# Designing a minibinder against a Burkholderiaceae carboxypeptidase regulatory-like domain-containing protein

The site on this carboxypeptidase regulatory-like domain-containing protein from Burkholderiaceae poses a mixed chemical problem. Glycine-rich loops expose polar backbone beside a few hydrophobic side chains, with acidic and basic residues close by. A binder has to cover the nonpolar surface without stranding those polar groups.

Target sequence: MQYLRNVSRFAVAAALAAGLAAGATGAYAQSDGLPAARQQGDVTFVSGGVGQDESTAFQRNEPKWPLALRFTGKGGEFLADVHVRIVDGKGAEVLKTDARGPYMLVKVPPGRYTVQASYQGSDESRAVTVGAKGGAKAAFQWSAQ

Starting design, a helical minibinder of 63 residues: DDFSEDVKEYIEKEVEKQLEAALKMLKAGKSLEEVLKEIKKGFGRHKAAFRWFKRELKKILSQ

Co-folded model of the target and the binder:
């Protein structure tokens, strides 16, 4: 039993996650499959897509959101820790955050925005127009040859 | 790869979930090779996260 005192938090978490909680929680599963939404100022956003199930959920929900962002690297590798800044048409910053995975969904009013994305010191920028129907997309790919 | 603290904490939760799954498969008698093949599908194109998962699994199995 004493080896349990030296087990990393990963091994302890694995043992704890074996519990029966899934059967008990159940009013409904998250119907969209997305991670919890976050808020910064007036902007609601979701960031993630680590793992195949979550990546699929983001892809399915992209048309429903005003603005969808994707971050990939060389060979189409999915990235995390892209530094994101979104600026509106008046030059005001409306969101500044680090992407937790290759997908980000952002709820902003219709309008013109500049999306700035930085990965490992390499900066990219995209102008994007968000319409009333949603589904605007900006994809960023960092490919060093 | 090093992540910012927020991103690291988020990815750690996914790695923990996959470690639990891997340990269950090993307990059920699957070989390490079979387990790694199946878990890799779960990470998909997230190569850095899968590398992190493998490092942690190796630590657990070497104890």

All structures and effects on binding are computational judgments of a predicted interface, not measurements. Each trial mutates the baseline, the best design so far.

## Trial 1: Glu12Pro and Glu20Asp

With Glu12Pro and Glu20Asp together, predicted affinity is lower, and the baseline stands. Both glutamates sit in binder helix 1 without a stable target contact, and the variant cannot be placed reliably. Proline may disrupt the helix, and aspartate is a poorer helix former than glutamate, but their effects are not separated.

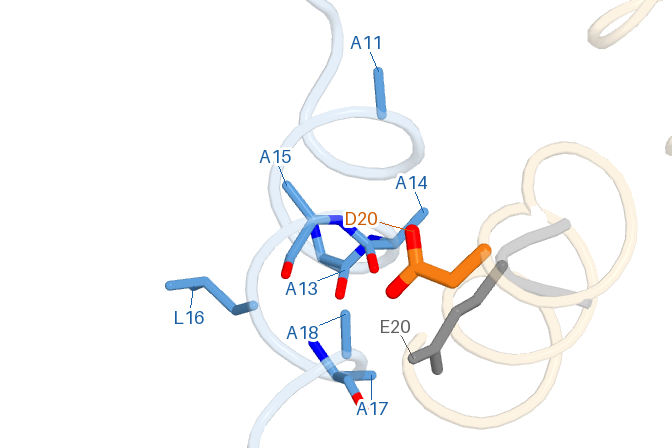
Glu20Asp overlaid on the baseline pose, with the old side chain gray, the new one orange and target residues, including Leu16 and Ala17, blue. Each close-up shows one of several predicted models, with close polar atoms joined by dashes; some don't hold up in repeat predictions, and the text doesn't count them.

## Trial 2: Gly42His

Gly42His greatly improves the modelled interface and enters the baseline. The glycine, in binder helix 2, makes a backbone-to-backbone hydrogen bond with target Gln52. Histidine keeps this bond and, in a shifted pose, rests against target Gly51. A glycine leaves its backbone accessible, so the ring plausibly covers surface that was left open.

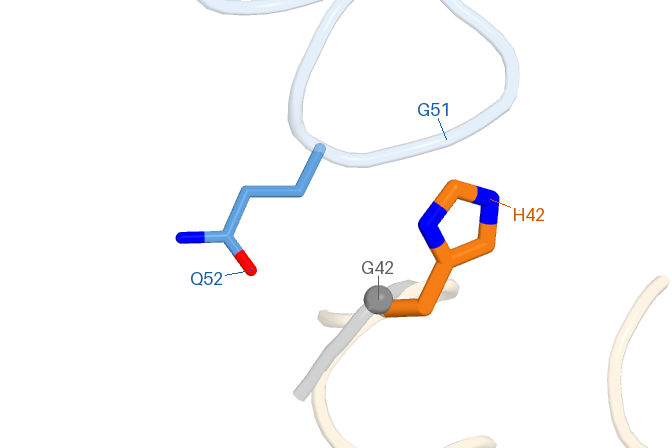
Gly42His beside target Gly51 and Gln52.

## Trial 3: Tyr10Leu

Tyr10Leu is predicted to be strongly deleterious and is dropped. From binder helix 1, the tyrosine lies against target Pro35, Gly48, Val50 and Arg100 and hydrogen-bonds to Glu54. The leucine variant has no dependable pose, suggesting that hydrophobicity alone cannot replace the broad ring and its hydroxyl.

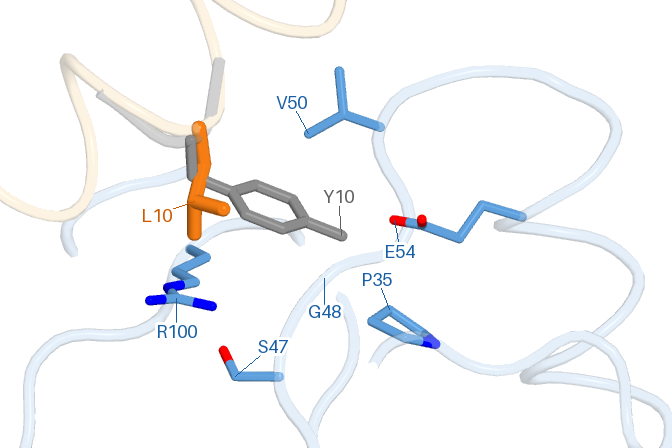
Tyr10Leu overlaid on the baseline pose, among target Pro35, Val50, Glu54 and Arg100.

## Trial 4: Glu20Pro

Glu20Pro leaves predicted affinity about the same and is not retained. Neither residue engages the target consistently from helix 1. The pose moves, bringing binder Glu14 near the like charge of target Glu54, while binder His46 loses its contacts with target Gly49 and Pro102. The contacts do not explain why these changes, or a helical proline, are tolerated.

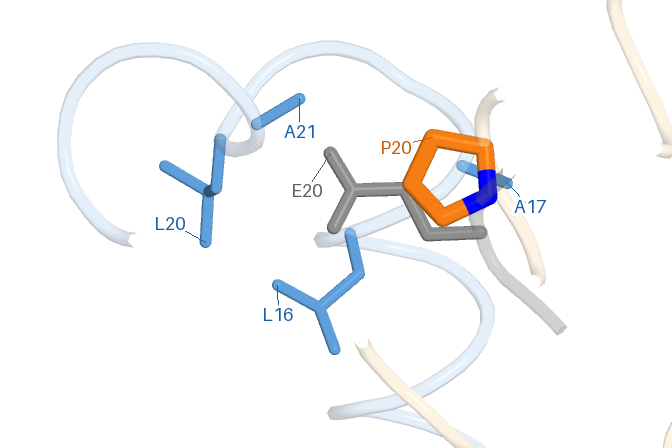
Glu20Pro with target Leu16, Ala17, Leu20 and Ala21.

## Trial 5: Lys47Leu

Lys47Leu is predicted to be neutral, so lysine stays. Either side chain leans on target Glu77 from binder helix 3, although binder Tyr10 loses contact with target Pro35 in the variant. The positive charge therefore seems to add little here, despite its acidic neighbour.

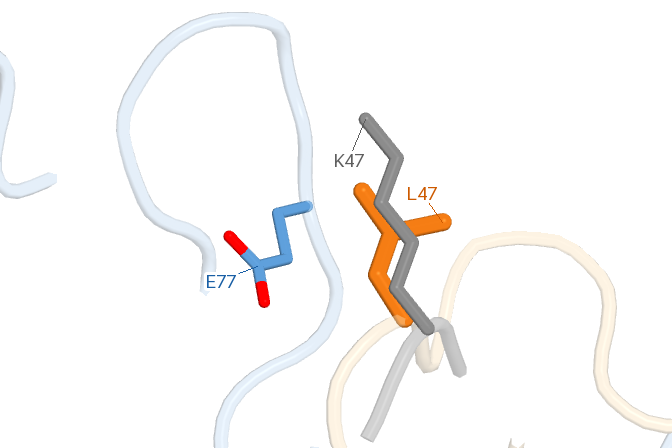
Lys47Leu next to target Glu77.

## Trial 6: His42Glu

The modelled interface deteriorates with His42Glu, and histidine remains. Glutamate preserves the backbone bond to target Gln52 but gives up Gly51. As the pose shifts, binder Phe43 leaves target Val50 and binder His46 leaves target Gly49 and Pro102, while binder Val15 and Trp52 reach target Phe10. A flexible, charged side chain is probably a poor cover for this loop.

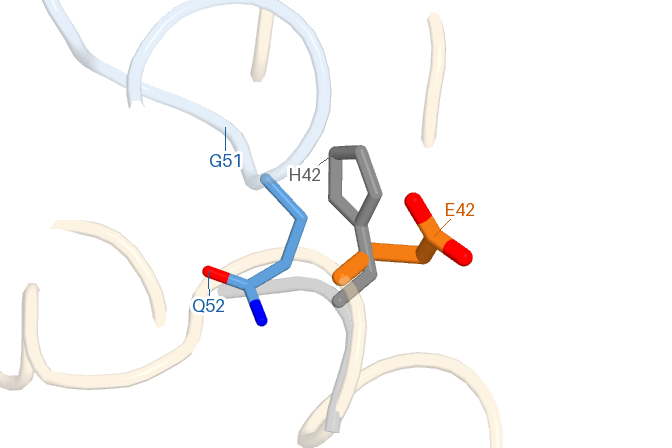
His42Glu beside target Gly51 and Gln52.

## Trial 7: His46Phe

Predicted affinity is higher with His46Phe, which is carried forward. In the binder loop between helices 2 and 3, histidine hydrogen-bonds to the backbone of target Gly49 and contacts Val50, Phe78 and Pro102. Phenylalanine, in an adjusted pose, loses the bond and sits against target Val50, Phe78 and Ala80. These nonpolar neighbours appear to suit a hydrophobic ring well enough to outweigh the lost bond.

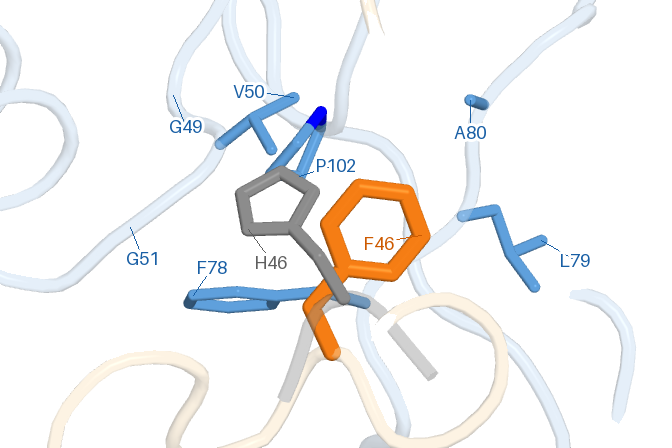
His46Phe among target Gly49, Val50, Phe78, Ala80 and Pro102.

## Trial 8: Ile11Trp

Ile11Trp lowers predicted affinity sharply and is discarded. The isoleucine, in binder helix 1, only grazes target Val50, Ala80 and Arg100, and the variant's placement is uncertain. Light contact need not mean spare room: the indole may be too large to fit.

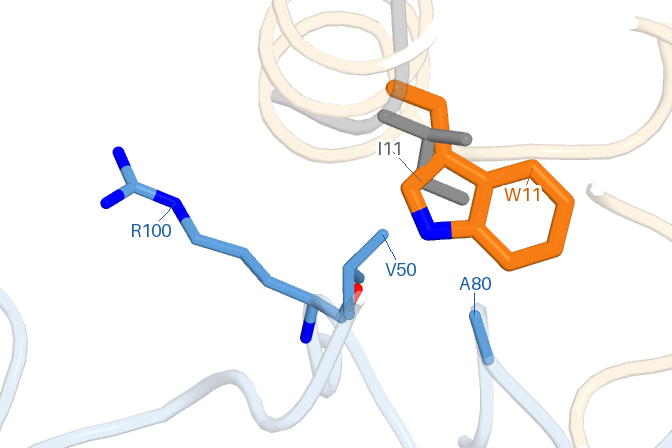
Ile11Trp overlaid on the baseline pose, near target Val50, Ala80 and Arg100.

## Trial 9: His42Asn

With His42Asn the modelled interface deteriorates severely, leaving the baseline unchanged. The backbone bond to target Gln52 survives, but contact with Gly51 disappears, and a new contact between binder Phe3 and target Ala80 does not compensate. Asparagine can mimic some of histidine's hydrogen bonding, so the missing ring surface is a plausible cause.

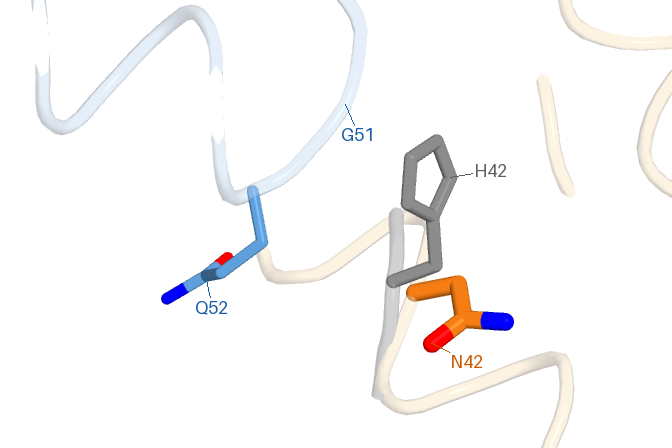
His42Asn beside target Gly51 and Gln52.

## Trial 10: Tyr10Asn and Lys41Leu

Tyr10Asn with Lys41Leu gives much lower predicted affinity, and neither is kept. Asparagine hydrogen-bonds to the backbone of target Arg100 but forfeits the tyrosine's packing and its bond to Glu54. Binder position 41, in helix 2, merely brushes target Gln52 either way. The pose shifts, adding some contacts elsewhere but separating binder His42 from target Gly51. Losing tyrosine is the likelier cause, given trial 3, although it is not isolated here.

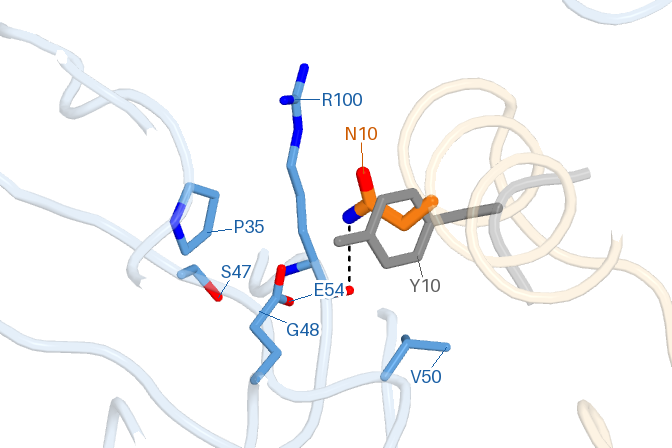
Tyr10Asn among target Gly48, Val50, Glu54 and Arg100.

## Trial 11: Leu19Lys and Ala48Arg

The combination of Leu19Lys and Ala48Arg is predicted to be beneficial, and both join the baseline. Binder position 19, in helix 1, has no persistent target contact before or after. In helix 3, alanine skims target Glu77, whereas arginine also reaches lightly toward Tyr119 and Gln120. In the altered pose, binder Phe3 meets target Ala80 and binder Val7 leaves target Asp98. Lysine may suit an exposed position and arginine the nearby acid, but neither can be credited alone.

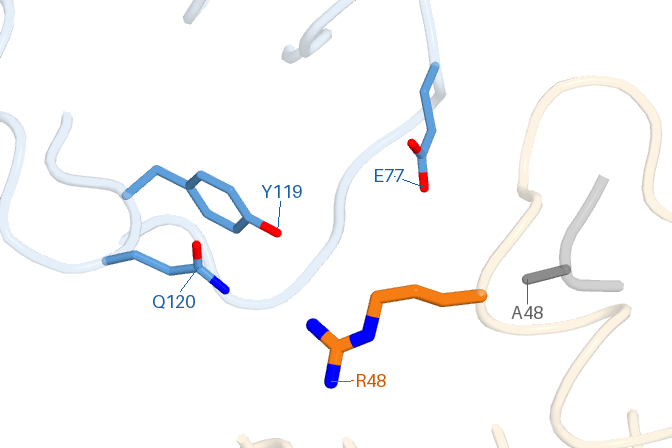
Ala48Arg near target Glu77, Tyr119 and Gln120.

## Trial 12: Val7Gln

Predicted affinity falls steeply with Val7Gln, which is rejected. Valine, early in binder helix 1, nestles against target Asp81 and Arg100, while the variant yields no trustworthy pose. Although these neighbours are charged, the space between them seems to favor a compact nonpolar group over a longer amide.

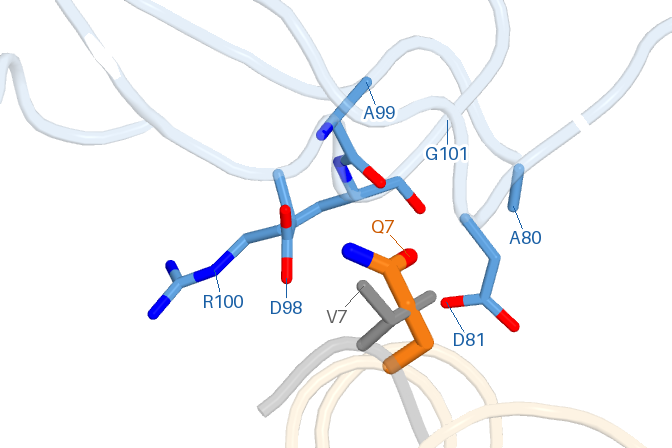
Val7Gln overlaid on the baseline pose, near target Asp81, Asp98 and Arg100.

## Trial 13: His42Tyr

His42Tyr is predicted to be deleterious, so the baseline keeps histidine. Tyrosine retains both the contact with target Gly51 and the backbone bond to Gln52, leaving the loss unexplained by contacts. Covering Gly51 is apparently not sufficient, and histidine's size or polarity may also matter.

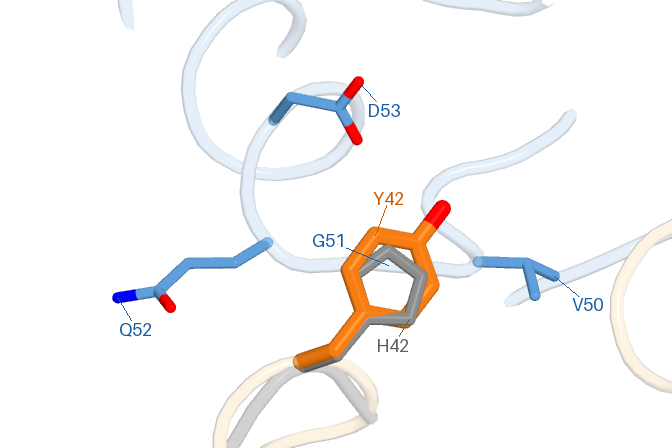
His42Tyr with the baseline binder overlaid on the new pose, beside target Val50, Gly51, Gln52 and Asp53.

## Trial 14: Ala21Thr

The modelled interface is essentially unchanged by Ala21Thr, which is not adopted. Neither residue makes lasting contact with the target from binder helix 1, consistent with a position that tolerates a modest substitution.

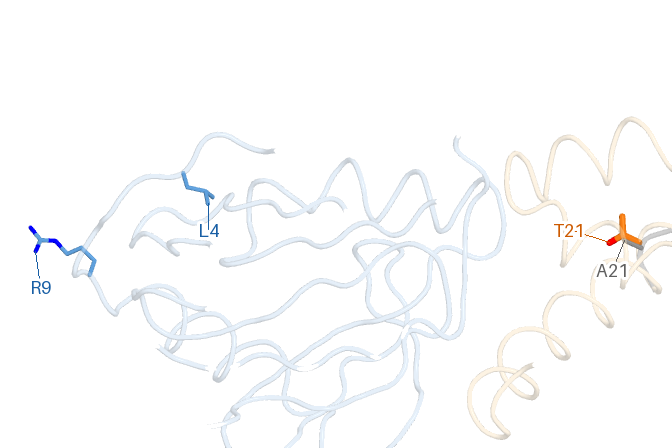
Ala21Thr with target Leu4 and Arg9.

## Trial 15: Ile11Tyr and Arg45Phe

Together, Ile11Tyr and Arg45Phe are predicted to be highly deleterious, and both are dropped. Tyrosine keeps the isoleucine's contact with target Val50 and adds a hydrogen bond to the Arg100 backbone. In the binder loop, phenylalanine keeps the arginine's packing and backbone bond with target Phe78 but loses its hydrogen bond to the Gly76 backbone. Other contacts form, yet binder Tyr10 parts from target Val50. Crowding at position 11, the lost arginine bond, or both could be responsible.

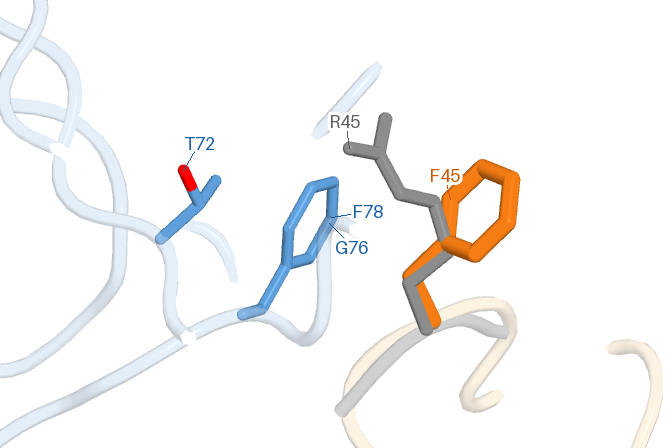
Arg45Phe near target Thr72, Gly76 and Phe78.

## Trial 16: Asp6Glu

Asp6Glu lowers predicted affinity and is not kept. At the start of binder helix 1, aspartate forms a salt bridge with target Arg100. The longer glutamate pairs with both Arg100 and Arg38 but also approaches target Asp98. That repulsion, perhaps with the cost of ordering a more flexible side chain, may outweigh the added bridge.

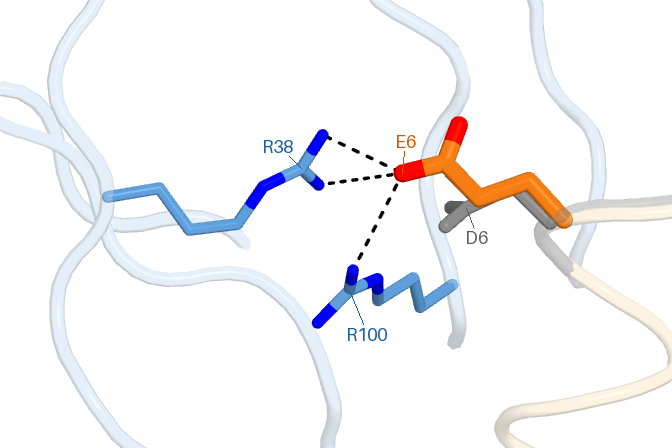
Asp6Glu with target Arg38 and Arg100.

## The final design

The best design carries Gly42His, His46Phe, Leu19Lys and Ala48Arg. Its predicted affinity is much higher than that of the starting design, and its interface is modelled with confidence.

Final sequence: DDFSEDVKEYIEKEVEKQKEAALKMLKAGKSLEEVLKEIKKHFGRFKRAFRWFKRELKKILSQ

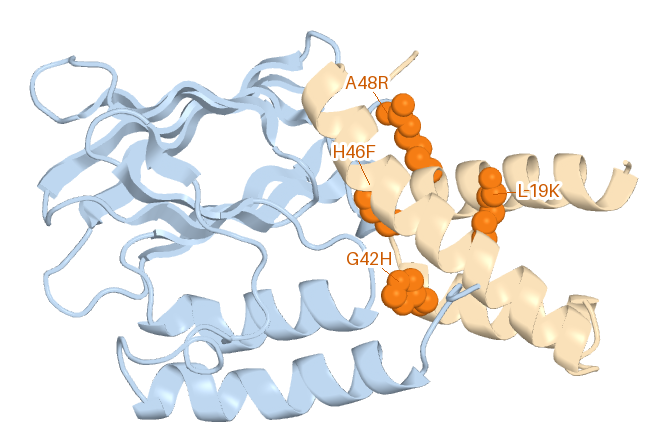
The final complex, with the target pale blue, the binder pale orange and side chains that differ from the start as orange spheres.

## What this target wants from a binder

The predictions favor nonpolar packing around target Val50, supplied by binder Tyr10, Ile11, Phe43 and Phe46. Position 10 does best as tyrosine, which also hydrogen-bonds to target Glu54, and position 46 as a hydrophobic ring reaching target Phe78 and Ala80. At binder position 42, histidine over target Gly51 is preferred to glycine, glutamate, asparagine and tyrosine, while position 7 favors compact valine against target Asp81 and Arg100.

Polar contacts frame this patch in the model. Binder His42 and Arg45 pair backbone to backbone with target Gln52 and Phe78, binder Ser4 hydrogen-bonds to target Asp81, and a short acid at binder position 6 meets target Arg100.

The predictions argue against replacing binder Tyr10, lengthening Asp6, or putting a longer polar residue at position 7 or a bulky aromatic at position 11. Proline at position 12 and loss of Arg45 are suspect, though only from paired mutations. Binder positions 20, 21 and 47 tolerate the substitutions tried singly, without predicted gain.